# Substitutions in an antibody Fv against an Actinomycetes dihydroorotase

The target was dihydroorotase from Actinomycetes, possibly just one domain: MNMAAELTAHRQLTQVKQLLERGILTPREAITVCQRLNAPDAPLAALQRACFVDYLEGLRDVWIQPETLSD

The starting Fv was: VH: EVQLVESGGGLVQPGRSLRLSCTTSGFTFRNSQMSWFRQAPGKGLEWVGFINTKANGYTAEYAAFVKGRFTISRDDSRSIAYLQMTSLKPEDTAVYYCSRRDNDEPFSEYWGQGTLVTVSS VL: DILMTQTPLSLSVTPGQPASISCKSSQSVELFPVIALLYWYLQKPGQSPQLLIYEASNLESGVPERFSGSGSGTDFTLKIRRVEAEDVGVYYCMQLIQVPRTFGQGTKVEIK

This is the structural model for those sequences.
Amino acid sequence: MNMAAELTAHRQLTQVKQLLERGILTPREAITVCQRLNAPDAPLAALQRACFVDYLEGLRDVWIQPETLSD
Amino acid sequence: EVQLVESGGGLVQPGRSLRLSCTTSGFTFRNSQMSWFRQAPGKGLEWVGFINTKANGYTAEYAAFVKGRFTISRDDSRSIAYLQMTSLKPEDTAVYYCSRRDNDEPFSEYWGQGTLVTVSS
Amino acid sequence: DILMTQTPLSLSVTPGQPASISCKSSQSVELFPVIALLYWYLQKPGQSPQLLIYEASNLESGVPERFSGSGSGTDFTLKIRRVEAEDVGVYYCMQLIQVPRTFGQGTKVEIK
């Protein structure tokens, strides 16, 4: 496991999530950033980003109510 | 068809209040961040602030010049965004625009036609 | 706040000739630097602003291919390969990497 690469990639994903929550990034921009953050040495973070991208894309096609999904 | 229509502008005296409305249609309003911009006559564009979606807690951000005088809010059931302005000053004279910024396909960003606010004695 | 500086502030172009507008920011508008949060708008006479280019180089839907955007870091350029009469107006660059969002001063493009 490449711990330094995993920590770096995790910090970047956390920052993307924060910018999205503040409305600085749109969901589309967040998806684009996540797809461009190539981290071949960080397979766990790559999986987390892929799941996050799927989550953002899937939420637009499914019944989405903030009180039922978040908290 | 996406539409955004600003209303509520007019001539007001300094120190008074005014509420602008942005009535929208043709998109899923509850999923869109809504922004306000302004443009003083003959001048450039200036960001006023935005309001986030319910999913992000309806948080809002404002430009420094607002200094607590303006409040952005939204009514998701009516698809309307609001800009409540108080303690208006002559330098707030501008055309005010609302804007929708969303990443649905195809990507597009829509602006209303604007509503003129004139703050003068 | 990030200062956005456009040059030139006014541009008079013969129809069919190219136009080029520079936008410089006081600090980087790139995130991780995998995306530039740099946007170009056109405000045609008597109209509200419309987005032309998002993320420095991507054309908004319906924008003619004669428009292009390029640049990185703090230095960005909008180009119109062959200016047409419908391209007149004021062009603005805008950053959204941080709050407050800030615009350049605008570049007025006119036809000779």

The site was largely helical. The light chain covered a mostly nonpolar patch around target V16, L19, V33 and L37, while the heavy chain met a loop at target G23 to T26 and the charged R22, R28, E29 and R60. Numbering runs sequentially along each chain.

All structures and binding outcomes here are predictions from modeled interfaces, not measurements. Each variant was built on and compared with the current lead, initially the starting Fv.

## Heavy F to L at position 50, N to R at 103, D to A at 104; light V to L at 34

This variant showed sharply reduced predicted binding and could not be placed reliably. Heavy D104 had formed a salt bridge with target R60. Removing that acid while adding arginine next door plausibly made the loop too positive for this area.

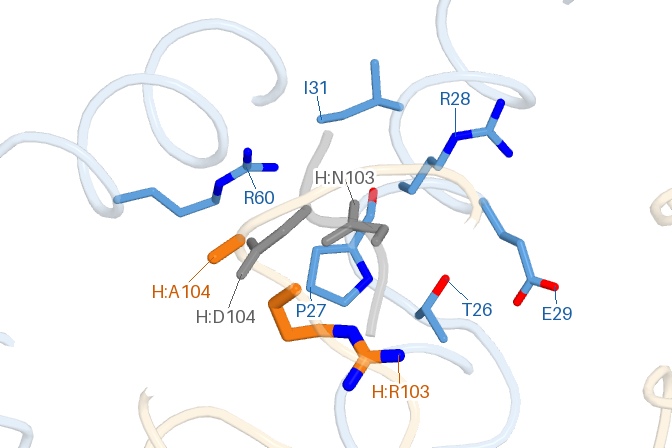
Heavy N to R at 103 and D to A at 104, overlaid on the earlier pose near target R28 and R60, with old side chains gray, new ones orange and target residues blue. Only one of the repeated predictions is pictured each time, with dashes for its possible hydrogen bonds; only those that persist from model to model count as bonds in the text.

## Heavy Q to G at position 33, N to S at 103

The predicted result was a setback. Heavy S103 still lay against target P27 and R28, but heavy G33 gave up glutamine's faint contacts around target G23. The salt bridge from light E55 to target R28 also disappeared.

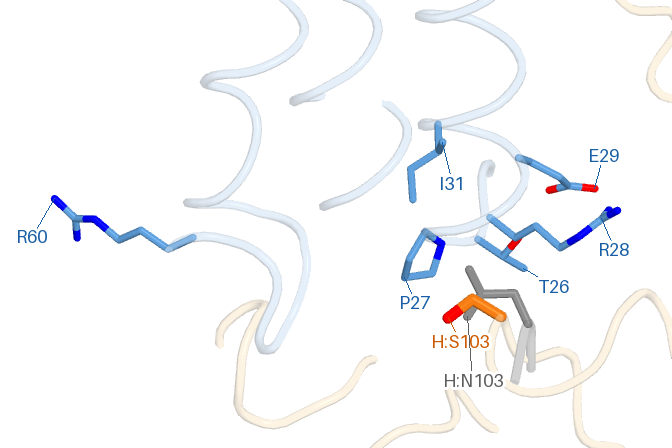
Heavy N to S at 103, near target P27 and R28.

## Heavy F to W at position 50, R to N at 101, F to Y at 107; light F to E at 32

The model left this variant far less able to bind, with no dependable pose. Light F32 had covered target Q12, Q15, V16, V33 and L37, a poor place to bury a charge. Heavy N101 also could not replace arginine's salt bridge with target E29.

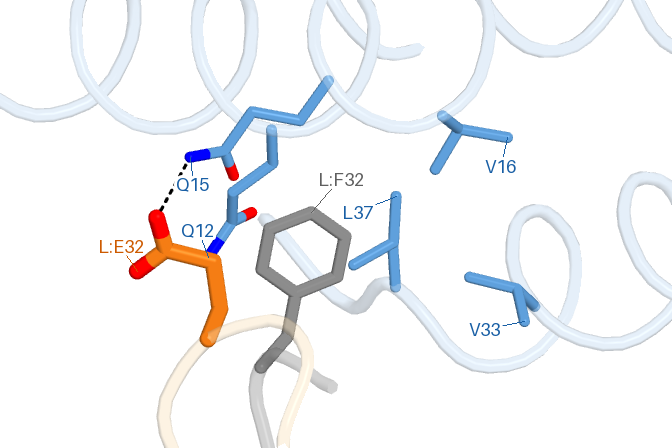
Light F to E at 32, near target V16, V33 and L37.

## Heavy Q to P at position 33; light F to L at 32, L to I at 37, L to I at 96

My guess from the modeling is that these substitutions weakened binding. The pose was uncertain. Leucine kept light position 32 nonpolar but may have covered less than the ring, though heavy P33 could also have distorted its loop.

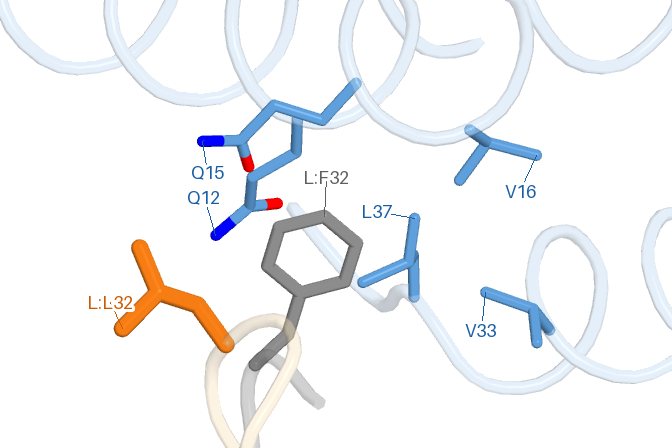
Light F to L at 32, near target V16, V33 and L37.

## Heavy R to K at position 101; light L to K at 31, L to G at 37, Y to F at 54

Applied to the current lead, this set was predicted to be highly detrimental, and no clear pose emerged. Light L31 and L37 had both rested on target L25, with light L31 also reaching target L19. Lysine and glycine probably served those leucines poorly.

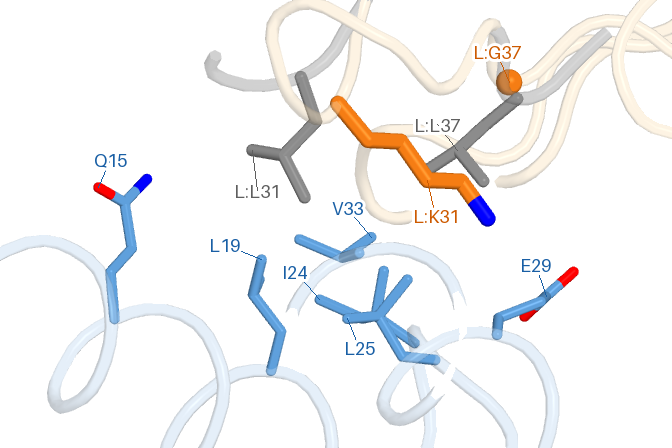
Light L to K at 31 and L to G at 37, overlaid on the earlier pose near target L19 and L25.

## Heavy F to Y at position 50, D to S at 104; light L to Q at 37, I to G at 97

This variant showed reduced predicted binding. Heavy Y50 gained a hydrogen bond to the target R22 backbone, and light Q37 bonded to target E29 and the I24 backbone. These apparently did not repay losing heavy D104's salt bridge with target R60 and light L37's packing on target L25.

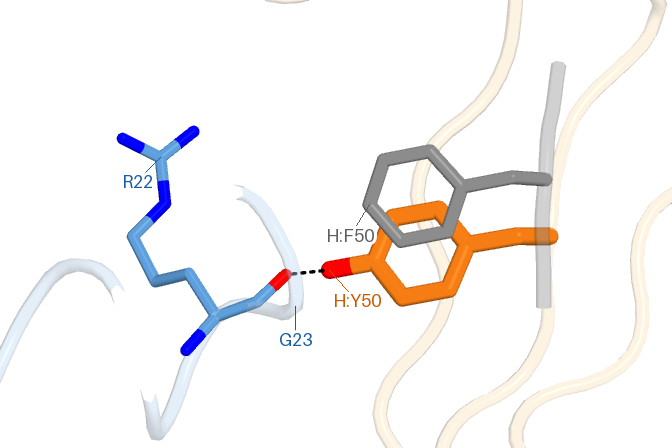
Heavy F to Y at 50, near target R22 and G23.

## Heavy F to T at position 50, N to K at 56, T to Y at 59; light E to R at 55

In summary, the prediction was a setback. Light R55 touched target E29, relieving an acid-acid encounter but forfeiting the salt bridge to target R28. Heavy Y59 reached target R22, while the small heavy T50 lost phenylalanine's contact with target R22 and G23.

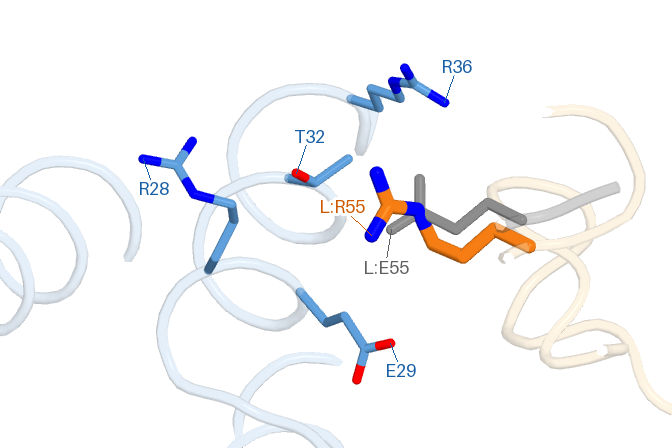
Light E to R at 55, near target R28 and E29.

## Heavy R to G at position 30, R to Y at 101; light I to T at 35, Y to E at 54

This variant was expected to be much less able to bind, and its placement was unresolved. Tyrosine could not reproduce heavy R101's charge pairing with target E29, and light Y54's ring no longer covered target R28. Either may have mattered.

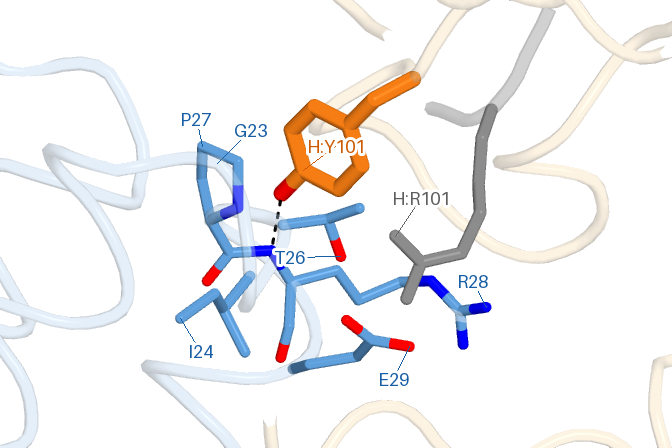
Heavy R to Y at 101, near target T26 and E29.

## Heavy R to S at position 30, N to M at 56; light I to S at 35, V to L at 99

Going by the model, my guess is that these strengthened binding, and all were carried forward. Heavy N56 had only grazed target L20 and E21, whereas the longer, nonpolar methionine settled against target L20 and P27. Heavy A55 reached target W63, and heavy N103 gained a backbone hydrogen bond with target R28.

Light L99 stayed on target I24, light S35 gave up packing on target T32 and V33, and heavy position 30 remained out of contact. Methionine was an appealing explanation, but it was never tested alone.

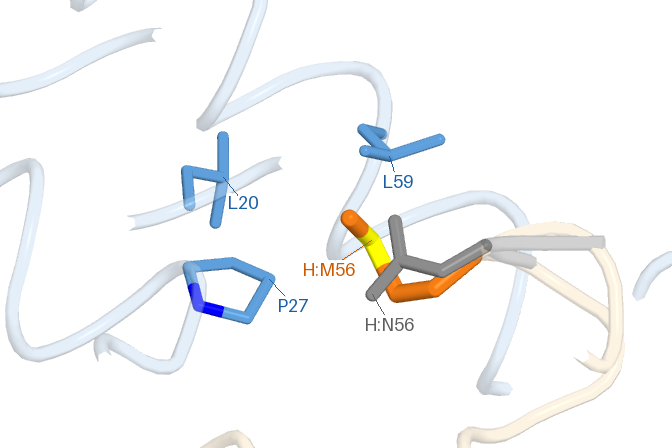
Heavy N to M at 56, with the old binder overlaid on the new pose near target L20 and P27.

## Heavy N to L at position 31, D to E at 102; light F to D at 32, L to Y at 96

These substitutions were predicted to be very harmful, leaving no trustworthy pose. Aspartate at light 32 put a short, charged group where a ring had met nonpolar target residues, a likely cost. Heavy N31's contact with target W63 may also have suffered.

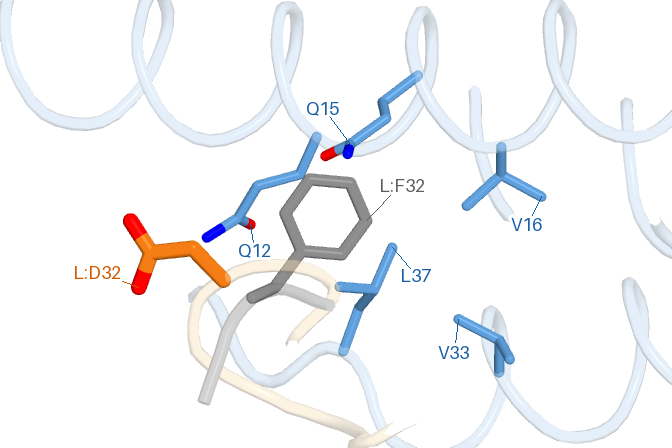
Light F to D at 32, near target V16, V33 and L37.

## Heavy A to L at position 55, D to E at 104; light F to M at 32, L to V at 99

This variant showed weaker computed binding. Heavy E104 preserved the lead's salt bridges to target R28 and R60 but left target W63. Light M32 merely brushed target Q12 and L37, suggesting that a flexible chain could not stand in for the broad ring.

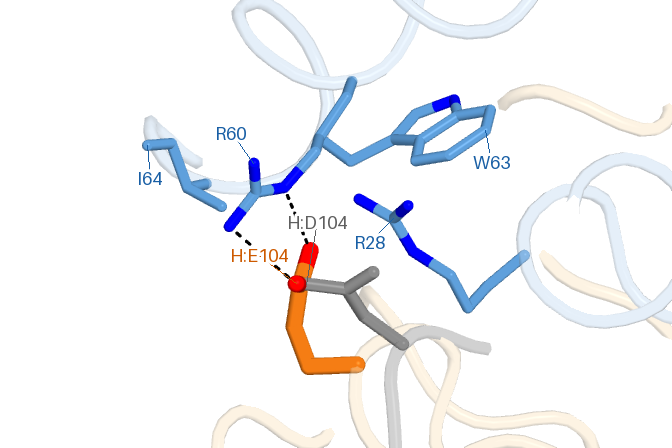
Heavy D to E at 104, near target R28, R60 and W63.

## Heavy M to V at position 56, N to L at 103; light L to Y at 31, Q to V at 98

The predicted verdict was a major setback, without a reliable pose. Heavy V56 may have been too short to reach target L20 and P27. Heavy L103 removed a polar group beside target R28, and light Y31 may have crowded target L19 and V33.

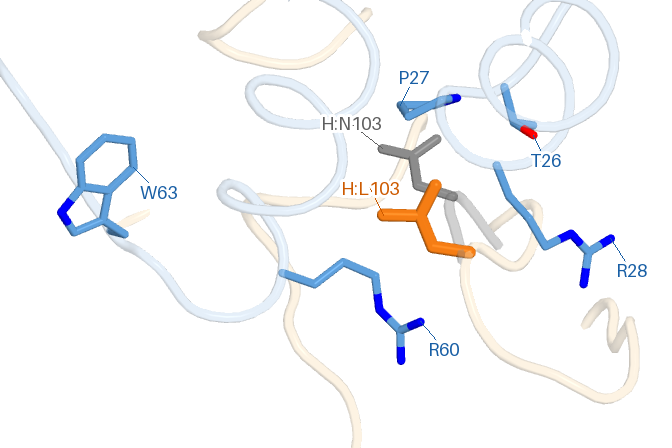
Heavy N to L at 103, near target P27, R28 and W63.

## Heavy N to D at position 103, E to D at 109

The model left this variant better able to bind, and it became the current lead. Heavy D103, about the size of asparagine but charged, hydrogen-bonded to the target R28 backbone and added a salt bridge with target R60. Heavy P106 and F107 gained contacts with target E29, while heavy D104 let go of target R28 and W63.

Heavy position 109 made no lasting contact either way, so D103 was the likelier contributor, though not an isolated one.

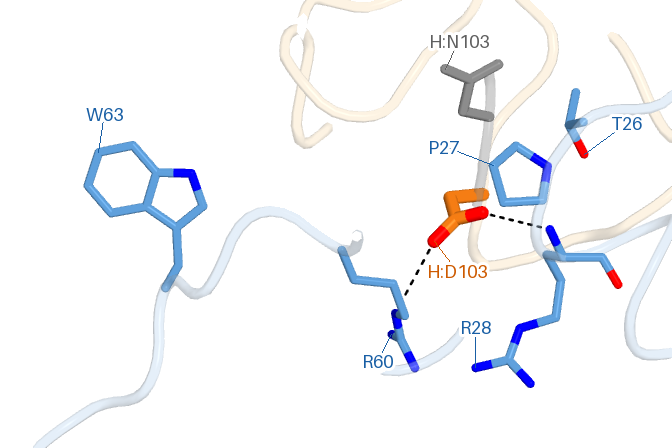
Heavy N to D at 103, near target R28 and R60.

## Heavy E to G at position 105; light L to G at 96

My reading of the prediction is that binding weakened greatly. Neither original side chain had much target contact, so direct interactions explained little. Heavy P106 lost its packing and heavy F107 its backbone hydrogen bond to target E29, hinting that the glycines loosened the loops.

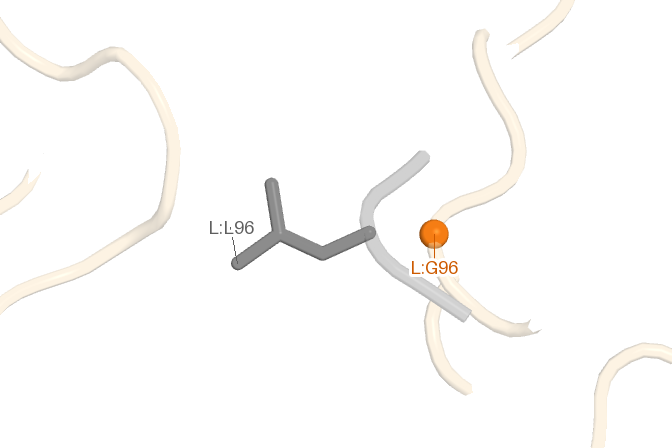
Light L to G at 96, with no target residue close enough to draw.

## Heavy T to R at position 28, D to E at 103, F to N at 107; light Q to Y at 98

This combination was predicted to be strongly detrimental, although heavy R28 gained a hydrogen bond to the target W63 backbone. Heavy E103 kept the charge but lost the salt bridge to target R60, perhaps because of its extra length. Heavy N107 lost the ring's packing on target E29 and T32, and light V34 and E55 lost their bonds to target R36.

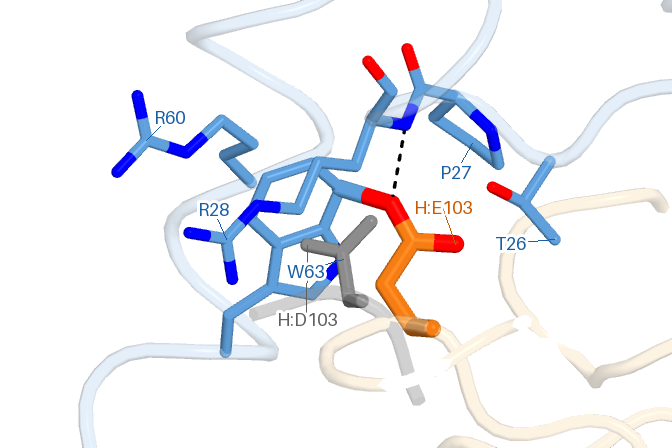
Heavy D to E at 103, near target R28 and R60.

## Heavy Q to Y at position 33, P to E at 106; light F to T at 32, I to V at 97

This variant showed greatly reduced predicted binding and no credible pose. Light T32 was probably too small for its patch. Heavy E106 risked repulsion from target E29, and heavy Y33 replaced a glutamine that had hydrogen-bonded to the target G23 backbone.

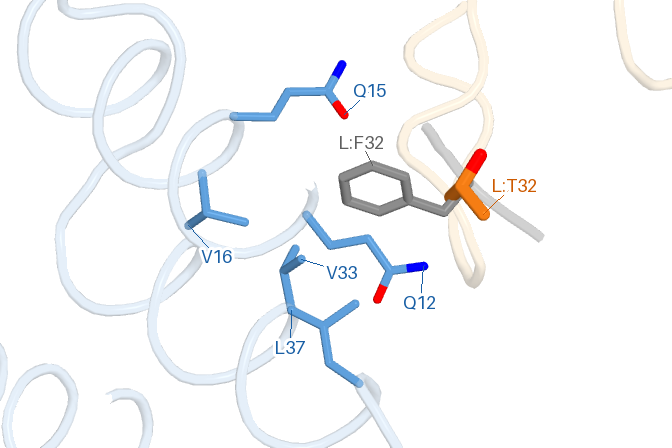
Light F to T at 32, near target V16, V33 and L37.

## The final design and what the target wants

The best design carried heavy S30, M56, D103 and D109 with light S35 and L99: VH: EVQLVESGGGLVQPGRSLRLSCTTSGFTFSNSQMSWFRQAPGKGLEWVGFINTKAMGYTAEYAAFVKGRFTISRDDSRSIAYLQMTSLKPEDTAVYYCSRRDDDEPFSDYWGQGTLVTVSS VL: DILMTQTPLSLSVTPGQPASISCKSSQSVELFPVSALLYWYLQKPGQSPQLLIYEASNLESGVPERFSGSGSGTDFTLKIRRVEAEDVGVYYCMQLIQLPRTFGQGTKVEIK

Its predicted binding was far better than the starting Fv's, with moderate confidence in the interface.

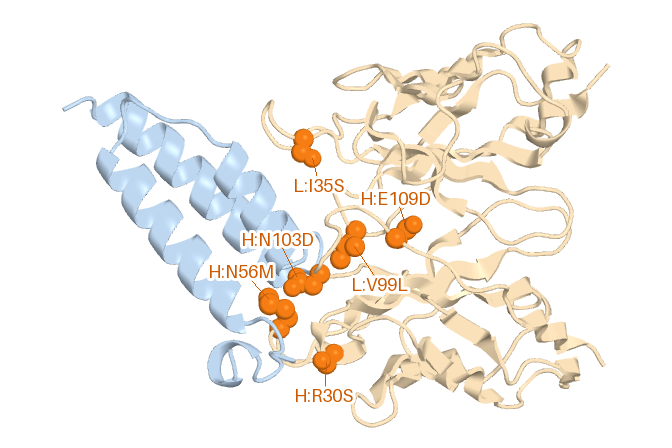
The final complex, with the target pale blue, the binder pale orange and side chains that differ from the start as orange spheres.

The predictions favored nonpolar coverage: an aromatic ring at light 32 over target V16, V33 and L37, leucine at light 31 against target L19, and a long side chain at heavy 56 against target L20 and P27. They also favored matched charges, with heavy R101 facing target E29, aspartates at heavy 103 and 104 facing target R60, and light E55 facing target R36. Heavy Q33, F50, P106 and F107 and light V34 added packing and hydrogen bonds.

The modeled results argued against small or charged residues at light 31 and 32, replacing heavy R101, removing the acid at heavy 104, and putting glycine at heavy 105 and light 96. Because substitutions always came in groups, these preferences remain inferences.